# Side-chain swaps in a minibinder against a DUF1844 protein

A phenylalanine, set on a helix among leucines and polar residues, marked the binding site on the target, a DUF1844 domain-containing protein from unclassified Candidatus Rokubacteria.

Target sequence: MFLLLANSALYHLGEGADAGGEPAPVDLAQAQFSIDLVRLLREKTEGHRSPDESRLLEGILYDLEMRFVRAARSR

Starting minibinder, 93 residues: SEKRLAKYFGKMGAEELKEIASSAVKEAEKQLAGLDPNSDDGIVLPAIIELFKKYAKKTNKKIEAEEDEEEKEKLLEAFAKLLAQFVAYANLV

Here is the predicted structure of the unmutated complex.
Amino acid sequence: MFLLLANSALYHLGEGADAGGEPAPVDLAQAQFSIDLVRLLREKTEGHRSPDESRLLEGILYDLEMRFVRAARSR
Amino acid sequence: SEKRLAKYFGKMGAEELKEIASSAVKEAEKQLAGLDPNSDDGIVLPAIIELFKKYAKKTNKKIEAEEDEEEKEKLLEAFAKLLAQFVAYANLV
Repeated sequence: MFLLLANSALYHLGEGADAGGEPAPVDLAQAQFSIDLVRLLREKTEGHRSPDESRLLEGILYDLEMRFVRAARSR
Repeated sequence: SEKRLAKYFGKMGAEELKEIASSAVKEAEKQLAGLDPNSDDGIVLPAIIELFKKYAKKTNKKIEAEEDEEEKEKLLEAFAKLLAQFVAYANLV
């Protein structure tokens, strides 16, 4: 689930492509919703993740947050 | 898909969107009642519902406070996109 939500966030940050190869439109509000959902799931799964899952999750969130800041500055 | 849902919901007025949002939440809560609360889906779906309710409440407050019809229309479009995102994520469960 984390990877699916991360891919949705990346799409709304302009990192995806639509059918026909057009760049995905940037929508920071929708990206923020996906990122906030990953954060909420991090909280709700506290103590129920393997060390490997936790490292993956923290790396995903760090990457998404950095990309969000970059996208917000480019607007 | 989320994109098609956003386009479809974007054609709707404020009252229609509120009715669809209420119905979508009720359907998601019905699905949740049938899930094992310790399963991945049983943890994920309530988080999706909780976050959608929070964002929808904020957006509706902005719509109610906005006096400019053009700005209200932009807020309604944002609500339609949020609803499409919610429905798409709930369907992944």

Binder helices 3 and 4 met around this residue, target Phe33, while helix 1 added polar contacts. All structures, and all verdicts on whether binding rose, fell or held, were computed rather than measured. Each variant was built from and compared with the working design, the best one up to that point. Residues below belong to the binder unless assigned to the target.

## Helix 4 and the hydrophobic patch facing helix 3

Ile43Val + Tyr89Trp greatly reduced predicted binding. Ile43, on helix 3, had only grazed the target, whereas Tyr89, on helix 4, had rested against target Leu5, Ser8, Phe33 and Leu37 and hydrogen-bonded to target Ser8 and Ser34. The variant could not be placed reliably on the target. Tryptophan's greater bulk and lack of a hydroxyl offered a likely explanation, although the two swaps were not separated.

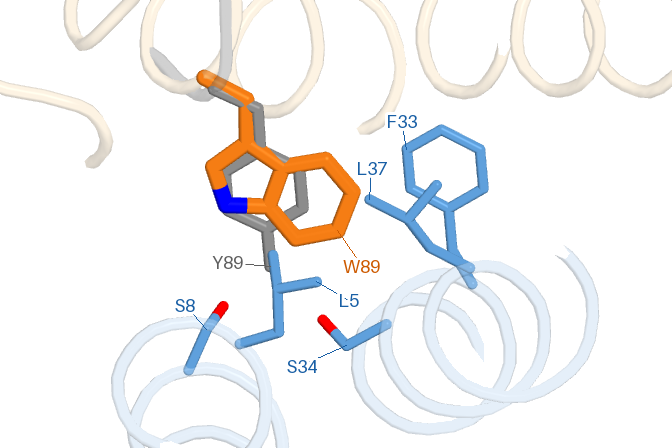
Tyr89Trp with target Leu5, Ser8, Phe33, Ser34 and Leu37, showing the old side chain in gray, the new one in orange and target residues in blue. Only one of the repeated predictions is pictured each time, with dashes for its possible hydrogen bonds; the text goes by what most predictions agree on, which may be fewer bonds.

Lys81Glu also caused a large reduction in predicted binding. The helix 4 lysine had formed a salt bridge with target Asp27 and lain against target Gln30. With glutamate, no dependable complex emerged, plausibly because an attraction to the aspartate had become a repulsion.

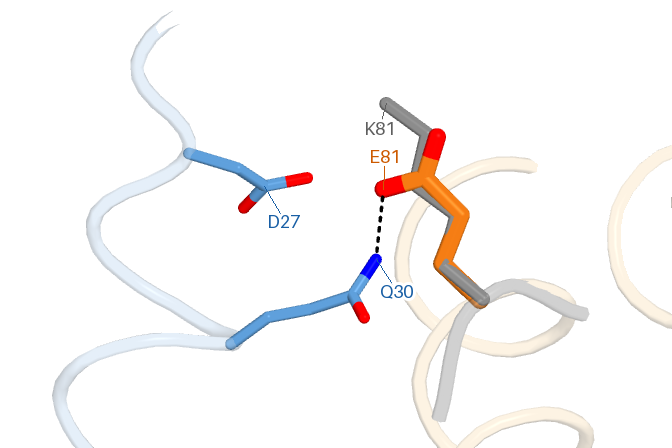
Lys81Glu with target Asp27 and Gln30.

With Val44Phe, predicted binding improved. Both side chains packed from helix 3 onto target Met1 and Leu41, so the larger ring probably covered the same hydrophobic patch more fully than valine could. Phe44 was carried into the working design.

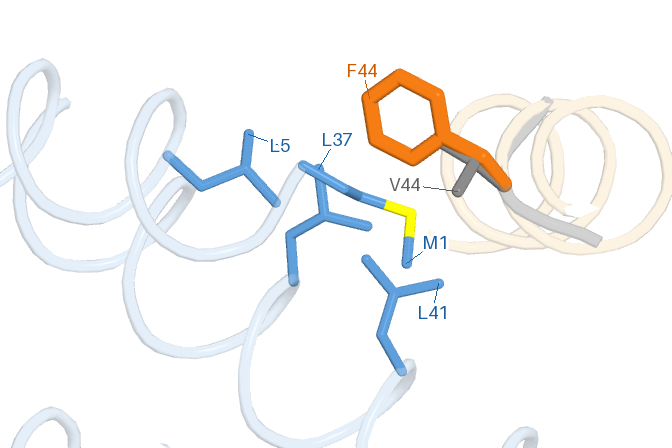
Val44Phe with target Met1, Leu5, Leu37 and Leu41.

Tyr89Leu reduced predicted binding. Leucine only brushed target Leu5, Phe33 and Leu37 and had no hydroxyl for the two target serines. Target Gln30 also lost its hydrogen bond with Glu2 and a backbone hydrogen bond with Lys81. Hydrophobicity alone seemed a poor substitute for tyrosine's reach and polar tip.

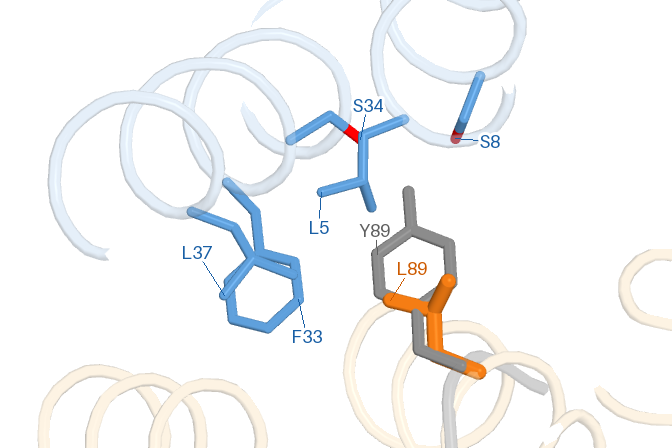
Tyr89Leu with target Leu5, Ser8, Phe33, Ser34 and Leu37.

## The surroundings of target Gln30 and Phe33

Predicted binding was reduced by Glu2Arg, on helix 1. Glutamate had hydrogen-bonded to target His12 and Gln30, but arginine found no lasting partner, and the backbone bond between Lys81 and target Gln30 disappeared. A long, positive hydrogen-bond donor apparently could not stand in for the carboxylate.

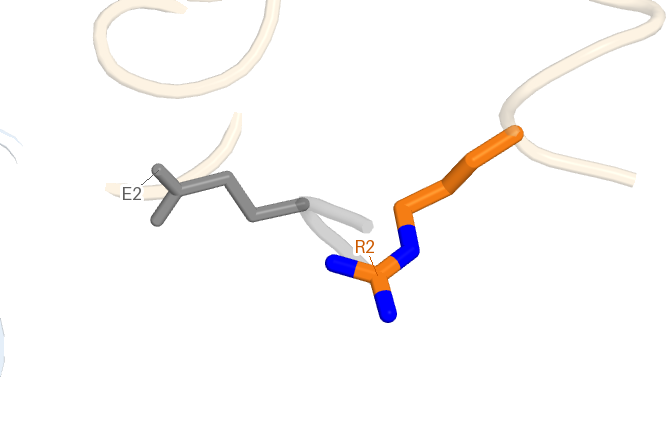
Glu2Arg, with the previous binder superimposed on the new pose and no target residue near enough to draw.

Phe52Met, on helix 3, likewise reduced predicted binding. Both residues made only glancing contact with target Phe33, so the contacts did not explain the difference. The rigid ring may have helped support neighboring binder side chains.

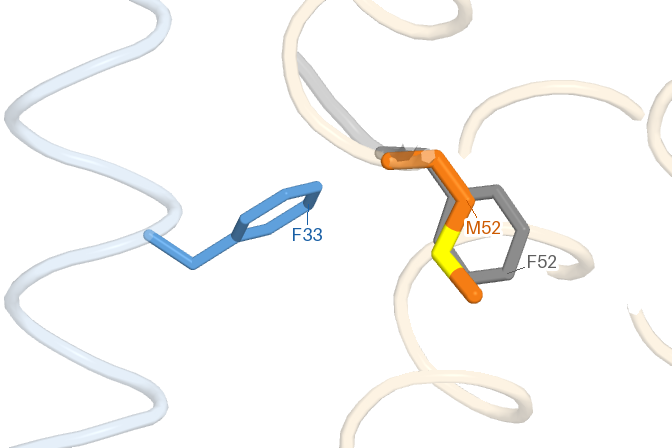
Phe52Met with target Phe33.

The Glu2His variant showed reduced predicted binding. Histidine kept the hydrogen bonds to target His12 and Gln30, although the backbone bond between Lys81 and target Gln30 was lost. Retaining the same partners was therefore not enough, and glutamate's charge or geometry may have mattered as well.

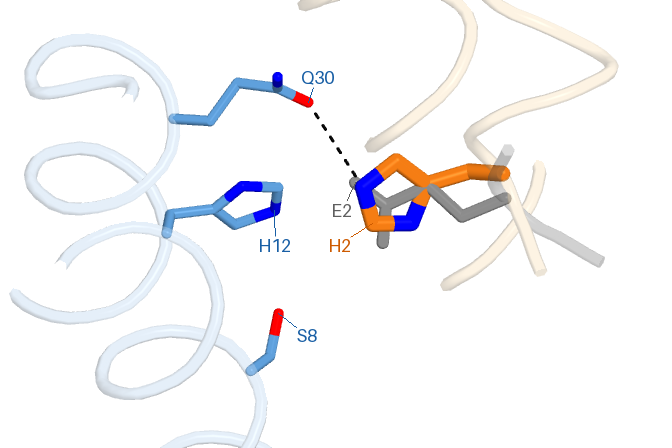
Glu2His with target Ser8, His12 and Gln30.

Gln85Arg sharply reduced predicted binding. From helix 4, glutamine had hydrogen-bonded to the backbone of target Gln30 and to target Ser34 while packing against target Gln30 and Phe33. The arginine variant gave no trustworthy bound arrangement. This close fit probably suited a neutral amide, which both donates and accepts hydrogen bonds, better than a longer, charged group.

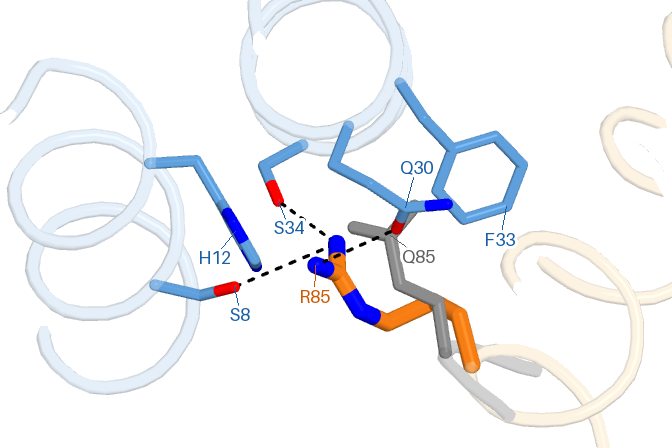
Gln85Arg with target Ser8, His12, Gln30, Phe33 and Ser34.

## The helix 3 face and the scaffold behind it

Ile20Ala improved predicted binding and joined the working design. This helix 2 position had no persistent target contact before or after, leaving an indirect effect on helix packing as one possibility. The backbone bond between Lys81 and target Gln30 was lost here too, which suggested that its loss alone had not caused the earlier reductions.

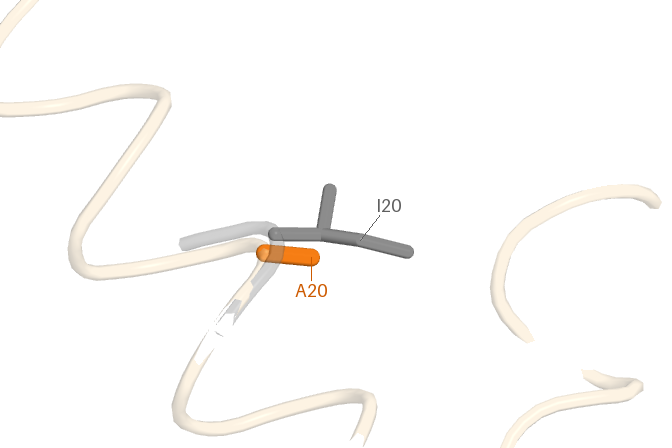
Ile20Ala, with no target residue near enough to draw.

Predicted binding was greatly reduced with Ile48Phe. Isoleucine had packed from helix 3 against target Leu37, and phenylalanine kept that contact while also reaching target Met1. The contacts alone did not account for the drop, but the ring may have been too bulky for the helices to settle together.

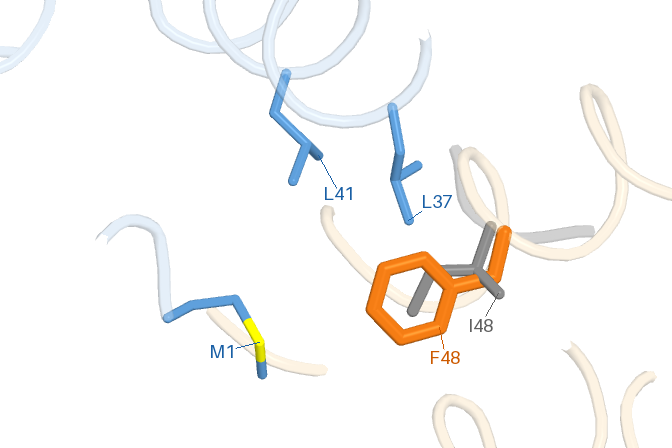
Ile48Phe with target Met1, Leu37 and Leu41.

Thr59Tyr left predicted binding essentially unchanged and was not retained. Threonine, farther along helix 3, had no regular target partner. Tyrosine just reached target Ala29, and the backbone bond between Lys81 and target Gln30 returned, but neither contact appeared to contribute much.

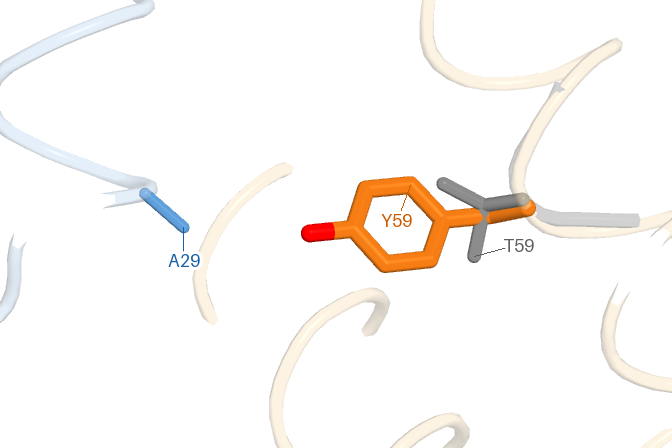
Thr59Tyr with target Ala29.

Pro46Asp + Ile48Leu improved predicted binding, and both swaps were carried forward. Proline had not engaged the target, whereas Asp46 formed a salt bridge with target Lys44, already a partner of Glu50. Leu48 packed against target Phe33, where isoleucine had used target Leu37. The added charge pair, the repacking without extra bulk, or the removal of a proline from helix 3 could each have helped; neither swap was tested alone.

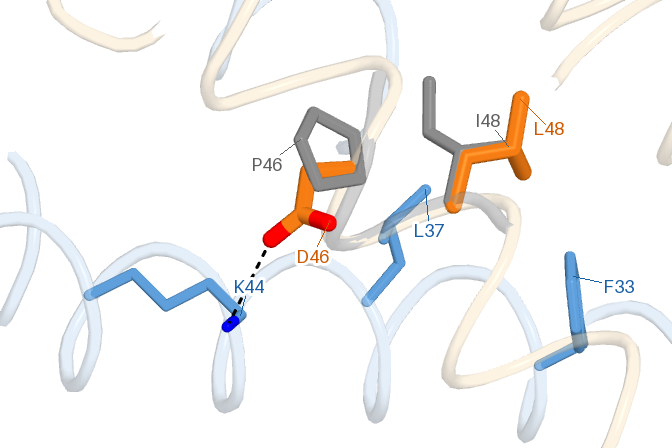
Pro46Asp + Ile48Leu with target Phe33, Leu37 and Lys44.

## The flanks near target Asp27 and Lys44

For Ala47Leu + Lys81Leu, predicted binding was reduced. Leu47 kept alanine's contacts with target Leu40, Leu41 and Lys44, and Leu81 still lay against target Gln30 but could not form the salt bridge with target Asp27. Ile43 and Leu51 gained packing on target Lys44 and Leu40, respectively. However, Asp46 parted from target Lys44, Glu50 from target Leu40 and Glu2 from target Gln30. Crowding at position 47, the missing charge at 81, or both may have been responsible.

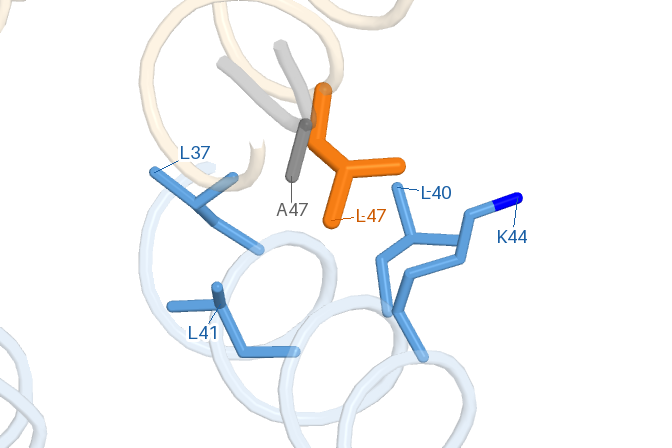
Ala47Leu with target Leu37, Leu40, Leu41 and Lys44.

Glu2Ser + Lys81Gln also reduced predicted binding. Serine, probably too short, lost glutamate's hydrogen bonds to target His12 and Gln30. Gln81 hydrogen-bonded to target Gln30 but gave up the salt bridge with target Asp27. Neutral polar groups thus seemed inadequate replacements, although the cost could not be divided between the swaps.

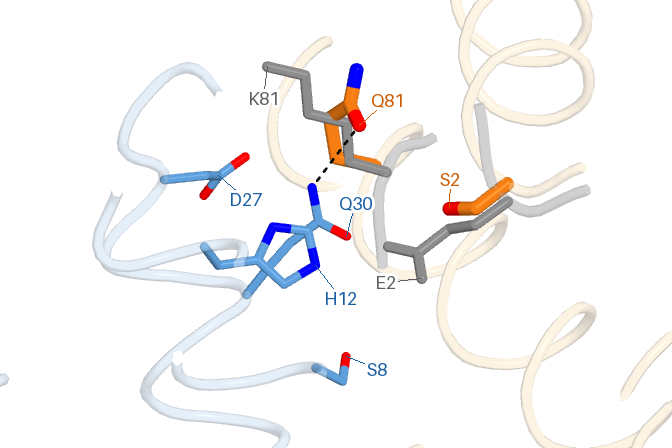
Glu2Ser + Lys81Gln with target Ser8, His12, Asp27 and Gln30.

When Thr59Tyr was repeated on the working design containing Asp46 and Leu48, predicted binding again stayed about the same. The ring skimmed target Ala29, presumably burying too little surface to matter, and threonine, which lacked a stable target contact, was kept.

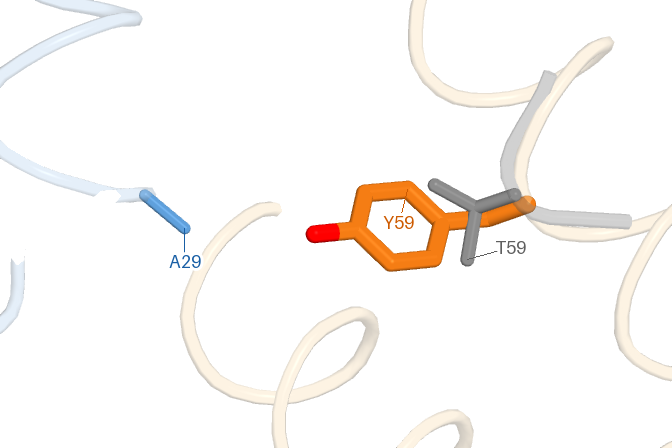
Thr59Tyr beside target Ala29.

Ala47Lys reduced predicted binding. Like alanine, lysine packed against target Leu40, Leu41 and Lys44, but it brought a positive charge close to that target lysine. The Asp46 salt bridge, the packing of Glu50 on target Leu40 and the bond from Glu2 to target Gln30 all disappeared. The same losses had occurred in the variant containing Leu47, suggesting that size mattered alongside repulsion.

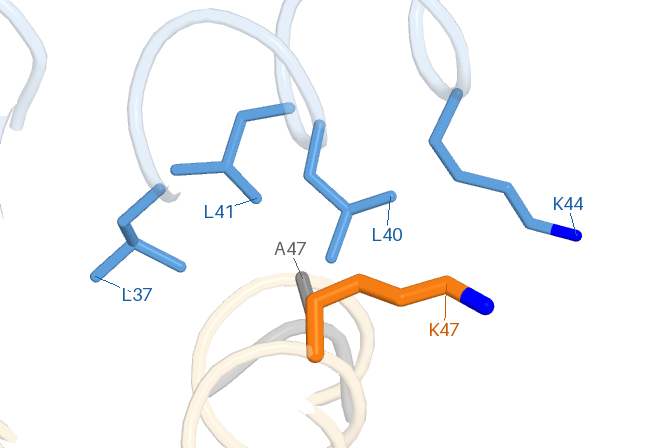
Ala47Lys with target Leu37, Leu40, Leu41 and Lys44.

## Aromatic contacts and an outlying loop

Phe52Leu + Tyr89Arg produced a large reduction in predicted binding. Position 52 remained in marginal contact with target Phe33. Arg89 preserved the hydrogen bonds to target Ser8 and Ser34 but packed only against target Leu5. Target Gln30 gained packing from Leu82 and a hydrogen bond from Gln85 while losing its bond to Glu2. The loss of tyrosine's ring from target Phe33 and Leu37 was a plausible cause, though Leu52 may have contributed.

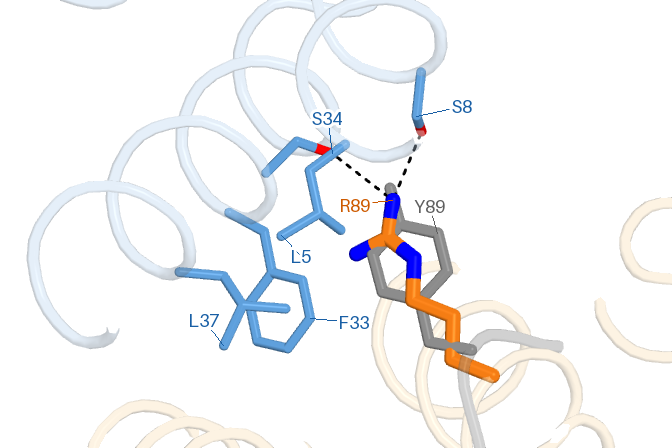
Tyr89Arg with target Leu5, Ser8, Phe33, Ser34 and Leu37.

Predicted binding was practically unchanged by Glu66Ala, which was not adopted. Neither residue at this loop position made sustained contact with the target, consistent with a charge that played little part in the interface.

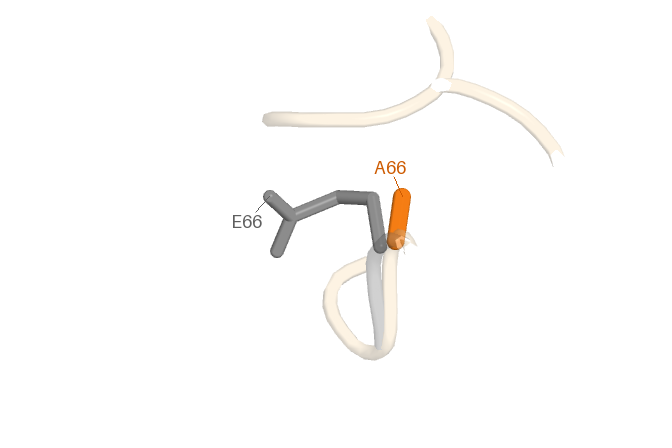
Glu66Ala, with no target residue near enough to draw.

Phe44Tyr had no appreciable effect on predicted binding. In the working design, Phe44 lay against target Met1, Leu5 and Leu41; tyrosine kept the first two contacts. Either ring apparently covered the patch adequately, with no evident benefit from the hydroxyl, and phenylalanine remained.

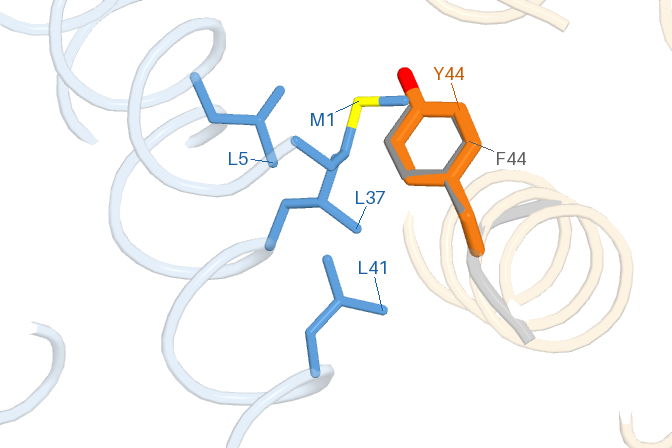
Phe44Tyr with target Met1, Leu5, Leu37 and Leu41.

## The interface as a whole

The best design overall carried Ile20Ala + Val44Phe + Pro46Asp + Ile48Leu. Its interface was modelled with confidence, and its predicted binding was greatly improved over that of the starting design.

Final sequence: SEKRLAKYFGKMGAEELKEAASSAVKEAEKQLAGLDPNSDDGIFLDALIELFKKYAKKTNKKIEAEEDEEEKEKLLEAFAKLLAQFVAYANLV

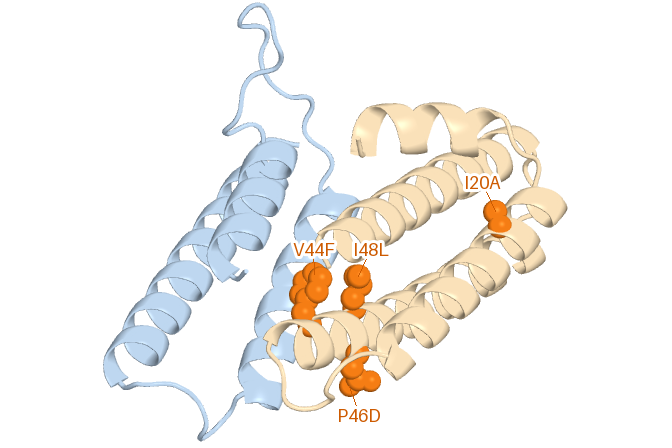
The final complex, with the target in pale blue, the binder in pale orange and side chains that differ from the start as orange spheres.

The predictions favored a hydrophobic center in which Leu48, Leu51, Tyr55, Leu82, Gln85 and Tyr89 surrounded target Phe33, although positions 51, 55 and 82 were never varied. Three of these residues combined packing with hydrogen bonds: Tyr89 to target Ser8 and Ser34, Gln85 to target Gln30 and Ser34, and Tyr55 to target Asp36. Along helix 3, the preferred size depended on position, with an aromatic ring at 44, a small alanine at 47 and a medium aliphatic side chain at 48. Phe52 and Ala20 were also favored, for reasons their contacts did not reveal.

Around this center, the predictions favored complementary charges and polar groups: Lys81 opposite target Asp27, Asp46 and Glu50 opposite target Lys44, and Glu2 beside target His12 and Gln30, with the unvaried Lys3 pairing with target Asp18. They argued against reversing the charge at 2 or 81, adding bulk at 47 or 48, placing arginine at 85, or replacing Tyr89 with a side chain that supplied only its hydrophobicity or only its hydrogen bonds.